Interviewer: How does a nanobody grip a surface where greasy side chains, charged groups and backbone polar atoms lie side by side? That is the problem posed by this DUF2283 domain-containing protein from unclassified Planctomycetota.

The target sequence is MDKTLKEIYELVSHFIKLPETKMWIDYDKEADVLYINFKRPQKATDSEMLDNGVLLRYKNDELVGITILEASKR

The starting nanobody is QVQLQESGGGLVQAGGSLRLSCAASAALGSFLAVGWYRQAPGKERAAAAAAFDSGSTYAADSVKGRFTISRDNAKNTVYLQMNSLKPEDTAVYYCAAIMKDSPHFDYWGQGTQVTVSS

Here is the predicted structure of the unmutated complex.
């Protein structure tokens, strides 16, 4: 099985449990940052930084995305 | 178009201190995050510390307790105070920023060299 397909298949059960039905995922390998966007266009107004390197991005009270710092270490 | 300019790098002995500055061409209130990355020779860039619009900060485990990030809104500048420096802190340090209307670190400075001698 292609490595890419195997990795995606292992994520299926987790993806379908999320409340969001649309996601855009971008991995910046050089900075090791994973971006997960639930809305387009991205226009955040504020954020919440969690202790585990996860930044929650909001537009008003709506979660519009997640930024994961040091993604490879999570 | 946002520009970030680092300064304050140099040569310092182990155990010493250094303060880096990142001057932004836009008001700091326009950023969701401003942070510092570093890249040692032959290694990937790694997060060091970041400051967020909420006022909270982030520090990588390797620098936690030694590096402190702060900001001066009047000068549109973010500072990285580096204490108890170790030879493994030797790297090029990059300022990077996320604008509130963009999900990514789209803006990067040119980098400033920090060299810590034993």

Designer: It has to cover the nonpolar parts without leaving buried polar groups unpartnered. All structures and binding outcomes here are computed predictions, not measurements. Numbering runs sequentially along each chain rather than by an antibody scheme. Mutations are always in the binder, and each candidate is compared with the reference, the best design so far.

Interviewer: Is Phe52 to Leu, in CDR2, predicted to improve on the starting design?

Designer: No, it is a step backward. Leucine keeps phenylalanine's contacts with target Met49 and Leu55 and also reaches Ser47 and Glu48. However, binder Asp53 loses its hydrogen bonds to target Ser47, which may outweigh the added contact.

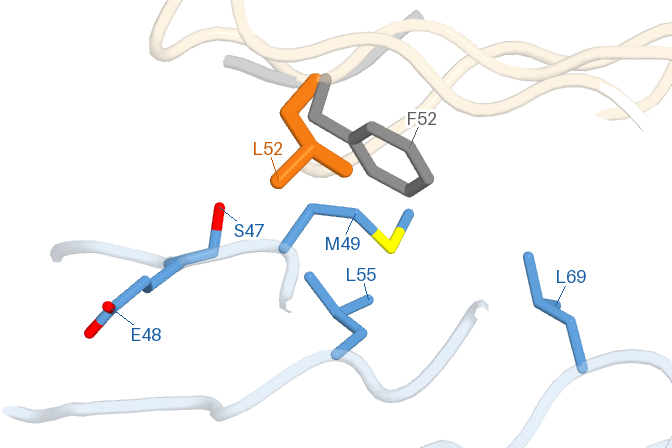
Phe52 to Leu near target Ser47, Glu48, Met49 and Leu55, with the old side chain gray, the new one orange and target residues blue. Here and below, any dashes link polar atoms that lie close in one sampled model; the text goes by what most predictions agree on, which may be fewer bonds.

Interviewer: Which way does predicted binding move with Asp53 to Asn plus Tyr58 to Val, both in CDR2?

Designer: Sharply downward, with no reliable bound structure. Asp53 hydrogen-bonds to target Ser47, while Tyr58 lies against Met49, Gly53 and Leu69 and hydrogen-bonds to Glu70 and Arg74. Valine lacks tyrosine's reach and hydroxyl, a plausible cause, though the mutations cannot be separated.

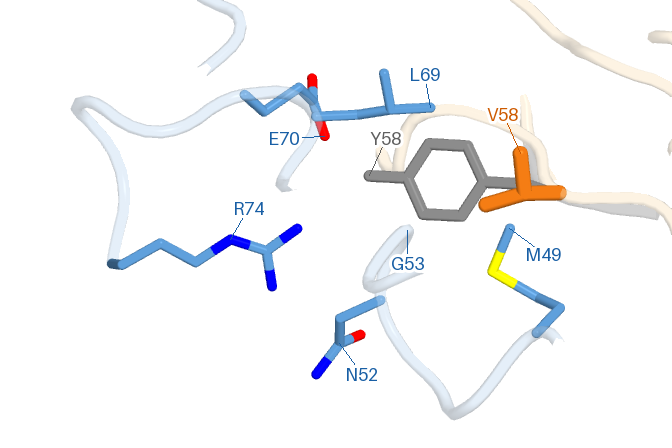
Tyr58 to Val near target Met49, Leu69, Glu70 and Arg74.

Interviewer: Any predicted penalty from Ser56 to Tyr in CDR2 with Pro103 to Leu in CDR3?

Designer: Yes, a large one, and the complex becomes uncertain. Ser56 only grazes target Met49, while Pro103 rests against target Asn37 and Gln42. Either added bulk or the loss of proline's rigidity could be responsible.

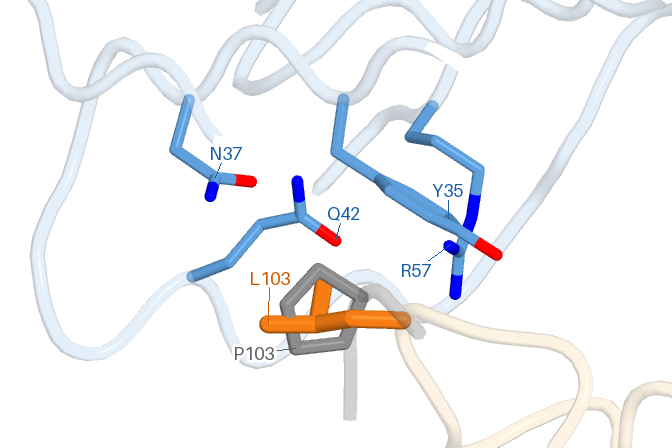
Pro103 to Leu near target Tyr35, Asn37 and Gln42.

Interviewer: Does Ala33 to Leu in CDR1, together with Asp53 to Tyr, favor or disfavor predicted binding?

Designer: It favors binding, and both mutations enter the reference. Alanine has no lasting contact, whereas leucine reaches the target's hydrophobic Met49, Leu55 and Leu69. Tyr53 gives up aspartate's bonds to target Ser47 and makes no stable contact, but binder Leu32 gains a backbone hydrogen bond to that serine. Covering the greasy patch is an appealing explanation, although neither mutation is tested alone.

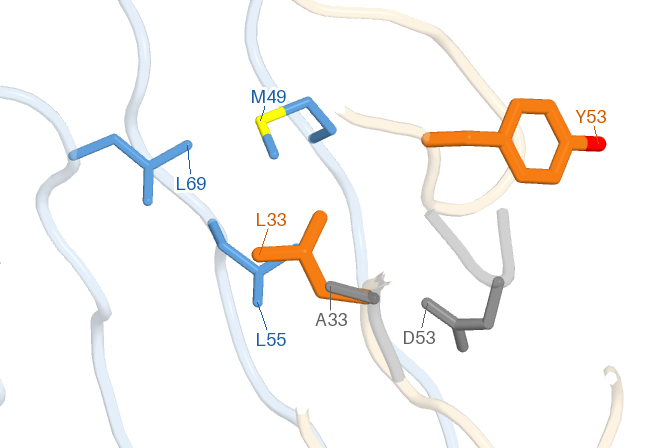
Ala33 to Leu and Asp53 to Tyr, with target Met49, Leu55 and Leu69 and the old binder laid onto the new pose.

Interviewer: If we introduce Phe105 to Gly in CDR3, should we expect improvement?

Designer: No, expect a steep decline, with no dependable binding arrangement. Phe105 covers target Val33 and Leu69, and its backbone hydrogen-bonds to Tyr35. Glycine removes the ring and probably loosens the loop too.

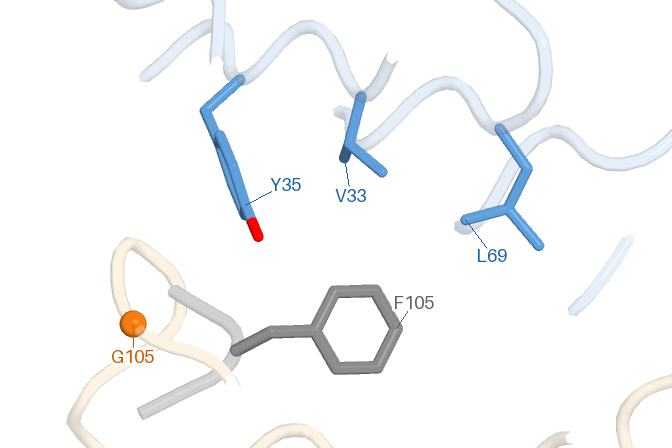
Phe105 to Gly near target Val33, Tyr35 and Leu69.

Interviewer: Is His104 to Tyr, next door, predicted to beat the reference?

Designer: Yes, and it is carried forward. Like histidine, tyrosine hydrogen-bonds to target Asp26 and leans on Tyr35, but it also fits against Asp26. The larger ring seems to fill the space better while still offering the carboxylate a donor.

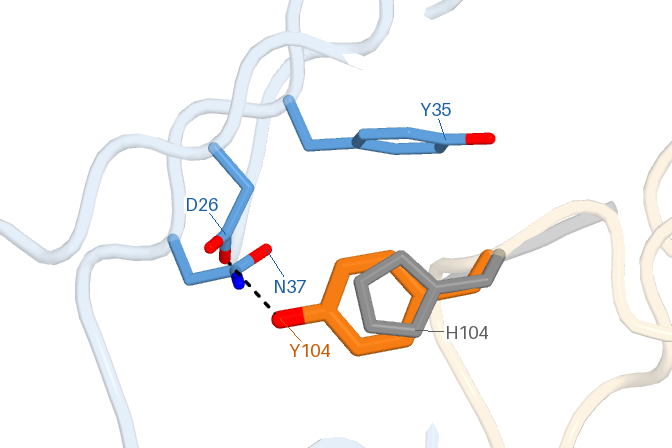
His104 to Tyr near target Asp26, Tyr35 and Asn37.

Interviewer: In which direction does Phe105 to Tyr take predicted binding?

Designer: Far downward. Contact with target Val33 and the backbone bond to Tyr35 survive, but contact with Leu69 goes, and binder Leu33 leaves target Leu55. The added hydroxyl probably suits this nonpolar spot poorly.

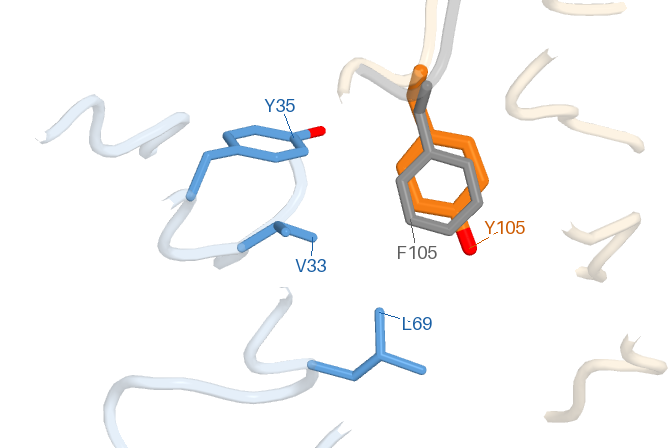
Phe105 to Tyr near target Val33, Tyr35 and Leu69.

Interviewer: Is there a predicted cost to Leu32 to Asn with Leu33 to Trp, in CDR1?

Designer: Yes, a heavy one, and no credible complex emerges. Leu32 normally nestles among target Ala44, Asp46, Ser47 and Arg57, with Leu33 on the hydrophobic patch. Asparagine may be too polar, tryptophan too large, or both.

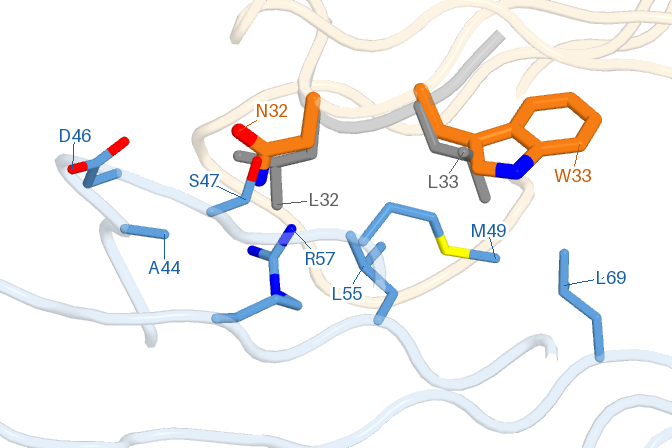
Leu32 to Asn and Leu33 to Trp near target Ala44, Ser47, Met49, Leu55, Arg57 and Leu69.

Interviewer: Does Tyr104 to Phe help or hinder modeled binding?

Designer: It hinders it greatly. The ring still touches target Asp26 and Tyr35, but the hydrogen bond to Asp26 disappears. Binder Tyr37, in the framework, also loses a bond to the backbone of target Ala31. Covering a carboxylate without giving it a partner is the likely cost.

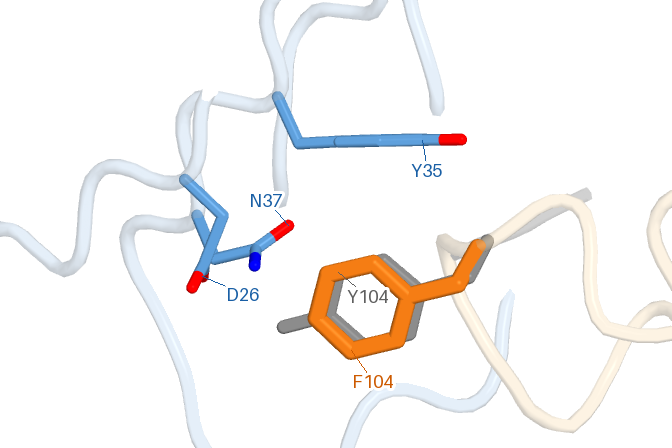
Tyr104 to Phe near target Asp26, Tyr35 and Asn37.

Interviewer: Should we expect a better binder from Lys100 to Tyr, in CDR3?

Designer: No, expect a much poorer one. Tyrosine keeps the backbone-to-backbone bond with target Ala44 and spreads over Ala44, Thr45 and Asp46. Yet lysine's hydrogen bond to the Thr45 backbone is lost, as is binder Leu32's to target Ser47. The broader contact apparently cannot repay those losses.

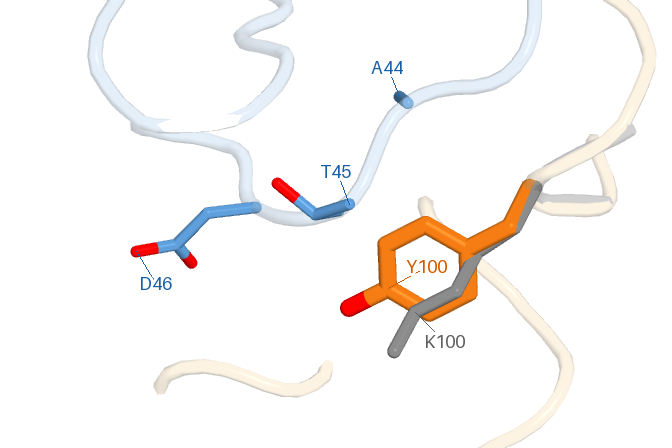
Lys100 to Tyr near target Ala44, Thr45 and Asp46.

Interviewer: Is Lys100 to Tyr combined with Asp101 to Gln predicted to improve on the reference?

Designer: No, it is a long step backward. The backbones of binder Tyr100 and Ser102 now bond to target Arg57, which Gln101 merely brushes, much as Asp101 brushes Gln42. Lysine's bonds to target Ala44 and Thr45 are gone, and binder Leu32 loses much of its footing, suggesting a less favorable loop placement.

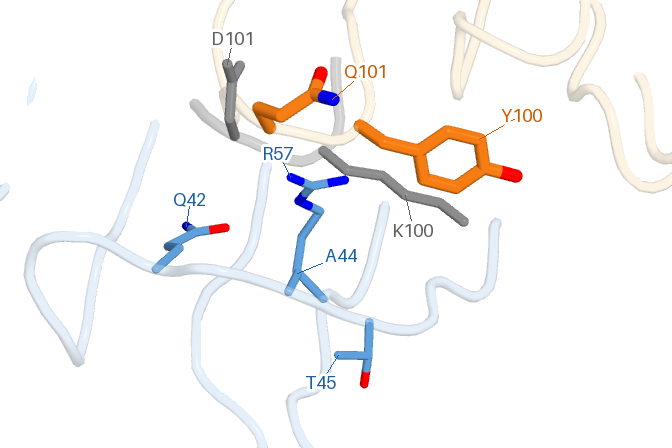
Lys100 to Tyr and Asp101 to Gln near target Gln42, Ala44, Thr45 and Arg57.

Interviewer: Does Leu33 to Phe move predicted binding up or down?

Designer: Down. Leucine spans target Met49, Leu55 and Leu69, but phenylalanine retains just Leu69, while binder Phe52 shifts from Leu69 onto the other two. Both side chains are hydrophobic, so shape probably makes the difference.

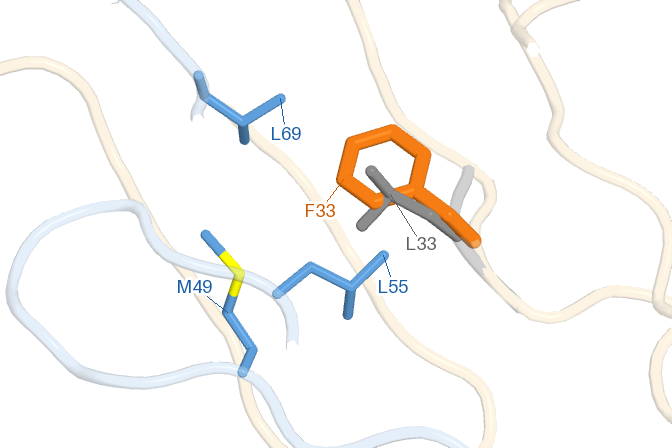
Leu33 to Phe near target Met49, Leu55 and Leu69.

Interviewer: Any predicted penalty from Ser56 to Thr?

Designer: Yes, there is a penalty. In the current reference, Ser56 hydrogen-bonds to the backbone of target Met49, whereas threonine only skims that residue. Its extra methyl may keep the hydroxyl from lining up.

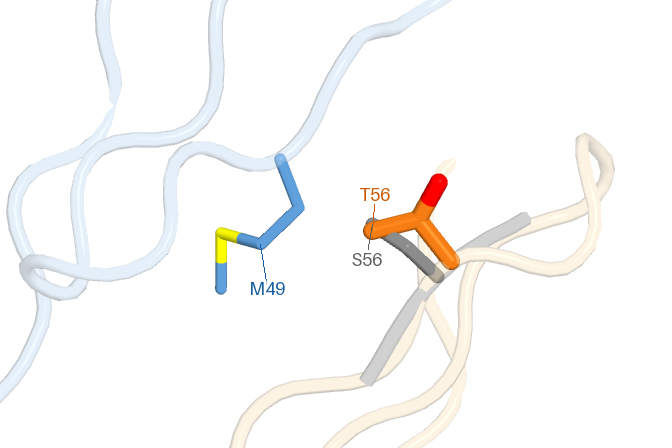
Ser56 to Thr beside target Met49.

Interviewer: And does Ser56 to Val favor or disfavor predicted binding?

Designer: It strongly disfavors it. Valine sits against target Met49 but has no hydroxyl to bond with the backbone. Binder Leu32 and Leu33 also lose contact with target Asp46 and Leu55, respectively. As with threonine, a branched side chain seems a poor substitute for serine.

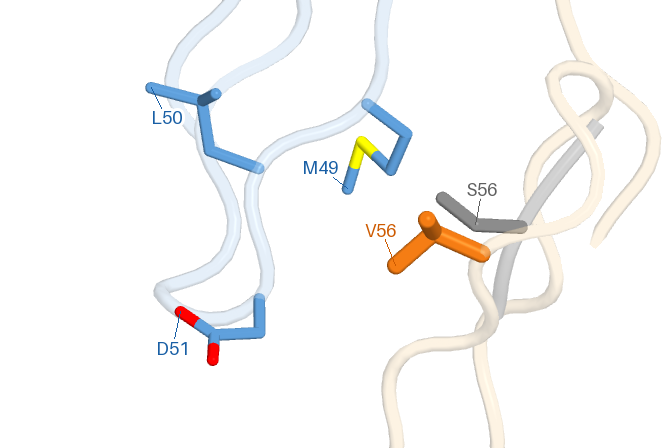
Ser56 to Val near target Met49, Leu50 and Asp51.

Interviewer: Would we expect Tyr104 to Leu to improve the binder?

Designer: No, expect a severe decline, with no trustworthy placement on the target. Leucine offers neither a donor for target Asp26 nor a flat ring for Tyr35, so it presumably fails on both needs.

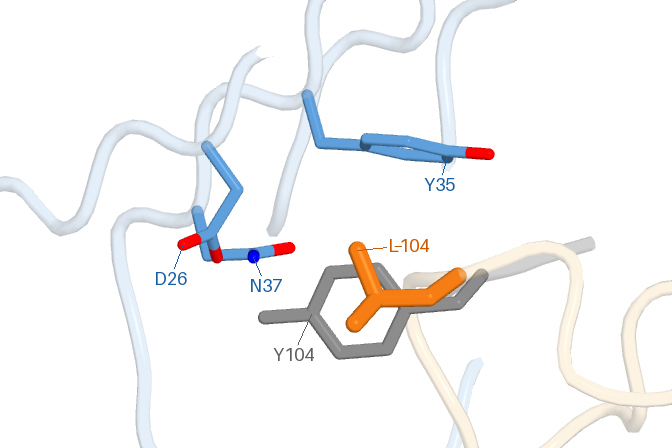
Tyr104 to Leu near target Asp26, Tyr35 and Asn37.

Interviewer: Is Ser54 to Arg in CDR2, with Lys100 to Phe, a predicted improvement?

Designer: No, it falls behind. Arg54 trades serine's hydrogen bond to target Ser47 for a salt bridge with Asp46. Phe100 keeps the backbone bond to target Ala44 but loses the bond to Thr45, and binder Leu32 again lets go of its bond to Ser47. That echoes Tyr100, although this pairing leaves arginine's own effect unknown.

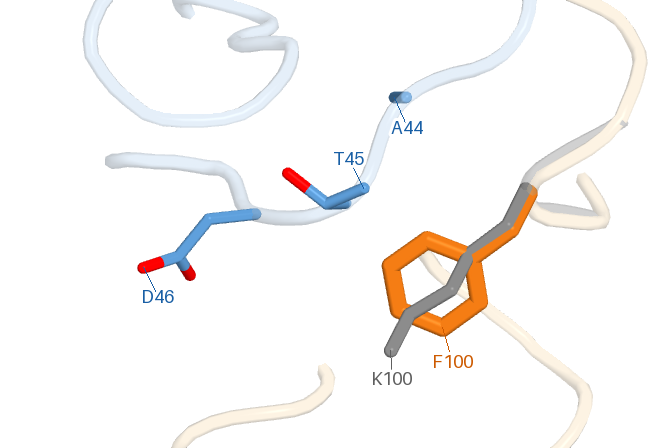
Lys100 to Phe near target Ala44, Thr45 and Asp46.

Interviewer: Which way does predicted binding go with Phe52 to Asn?

Designer: Upward, and this candidate becomes the reference. Phenylalanine by now rests on target Leu69, while asparagine touches Met49 and hydrogen-bonds to the Ser47 backbone. Binder Ser54 loses its own bond to Ser47, so there is some exchange. With Leu33 covering the patch, position 52 may be more useful as a polar partner, a role the earlier leucine cannot play.

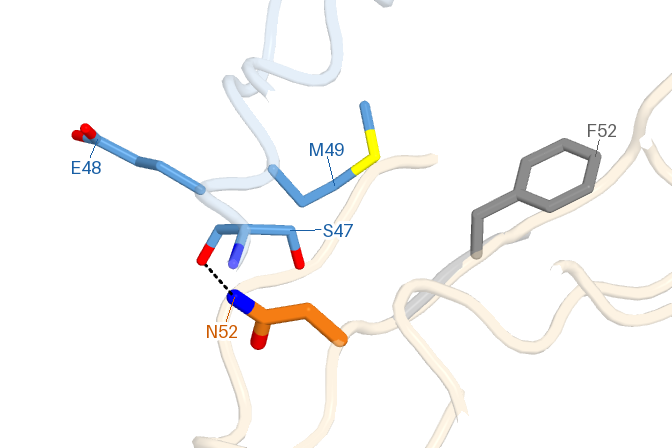
Phe52 to Asn near target Ser47, Glu48 and Met49, with the old binder laid onto the new pose.

Interviewer: Any predicted cost from Leu33 to Phe together with Tyr104 to Gln?

Designer: Yes, a large one. Phe33 reaches target Met49, Leu55 and Leu69 this time, and Gln104 still bonds to Asp26 and touches Tyr35. Tyrosine's close fit against Asp26 is lost, and binder Lys100 releases target Thr45. These changes do not clearly explain so large a drop, or divide it between the mutations.

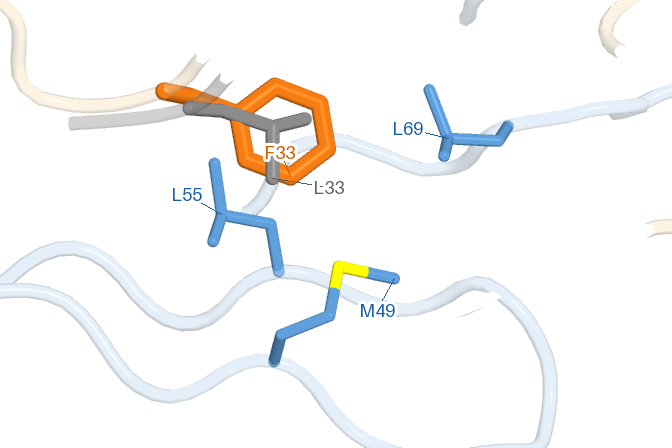
Leu33 to Phe near target Met49, Leu55 and Leu69.

Interviewer: Which design comes out best overall?

Designer: The one carrying Ala33 to Leu, Phe52 to Asn, Asp53 to Tyr and His104 to Tyr. It is predicted to bind far better than the start, with a confidently modeled interface.

Its sequence is QVQLQESGGGLVQAGGSLRLSCAASAALGSFLLVGWYRQAPGKERAAAAAANYSGSTYAADSVKGRFTISRDNAKNTVYLQMNSLKPEDTAVYYCAAIMKDSPYFDYWGQGTQVTVSS

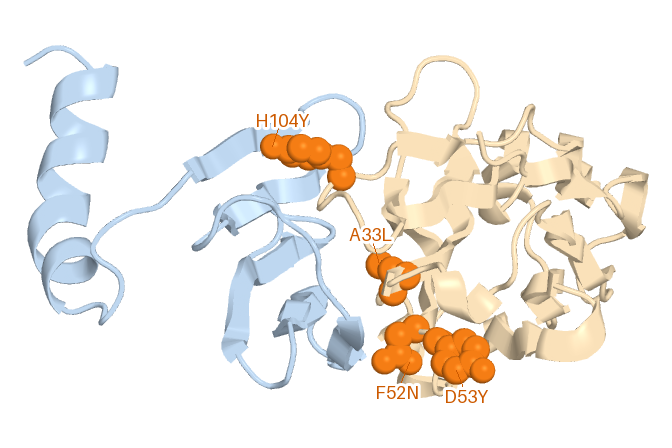
The final complex, with the target pale blue, the binder pale orange and side chains that differ from the start as orange spheres.

Interviewer: What does this target want from a binder?

Designer: The predictions favor well-fitted hydrophobic side chains with hydrogen bonds around them. Binder position 33 suits leucine on target Met49, Leu55 and Leu69, and position 105 suits phenylalanine on Val33 and Leu69. Position 104 does best with tyrosine, which combines a ring for target Tyr35 with a donor for Asp26.

Along the target's stretch from Ala44 to Met49, they favor binder Lys100 and Asn52 as backbone partners, with a small serine at 56. Binder Leu32, Tyr58 and Pro103 also carry the interface, though none is mutated alone. The framework adds Tyr37 and Trp108 against target Ala31, and a salt bridge from Arg45 to target Glu30.

They argue against aromatic rings at binder positions 33 and 100, branching at 56, losing the donor at 104, and removing the ring or adding a hydroxyl at 105. On this surface, extra contact is a poor predicted bargain when it costs well-placed hydrogen bonds and covers nothing hydrophobic in return.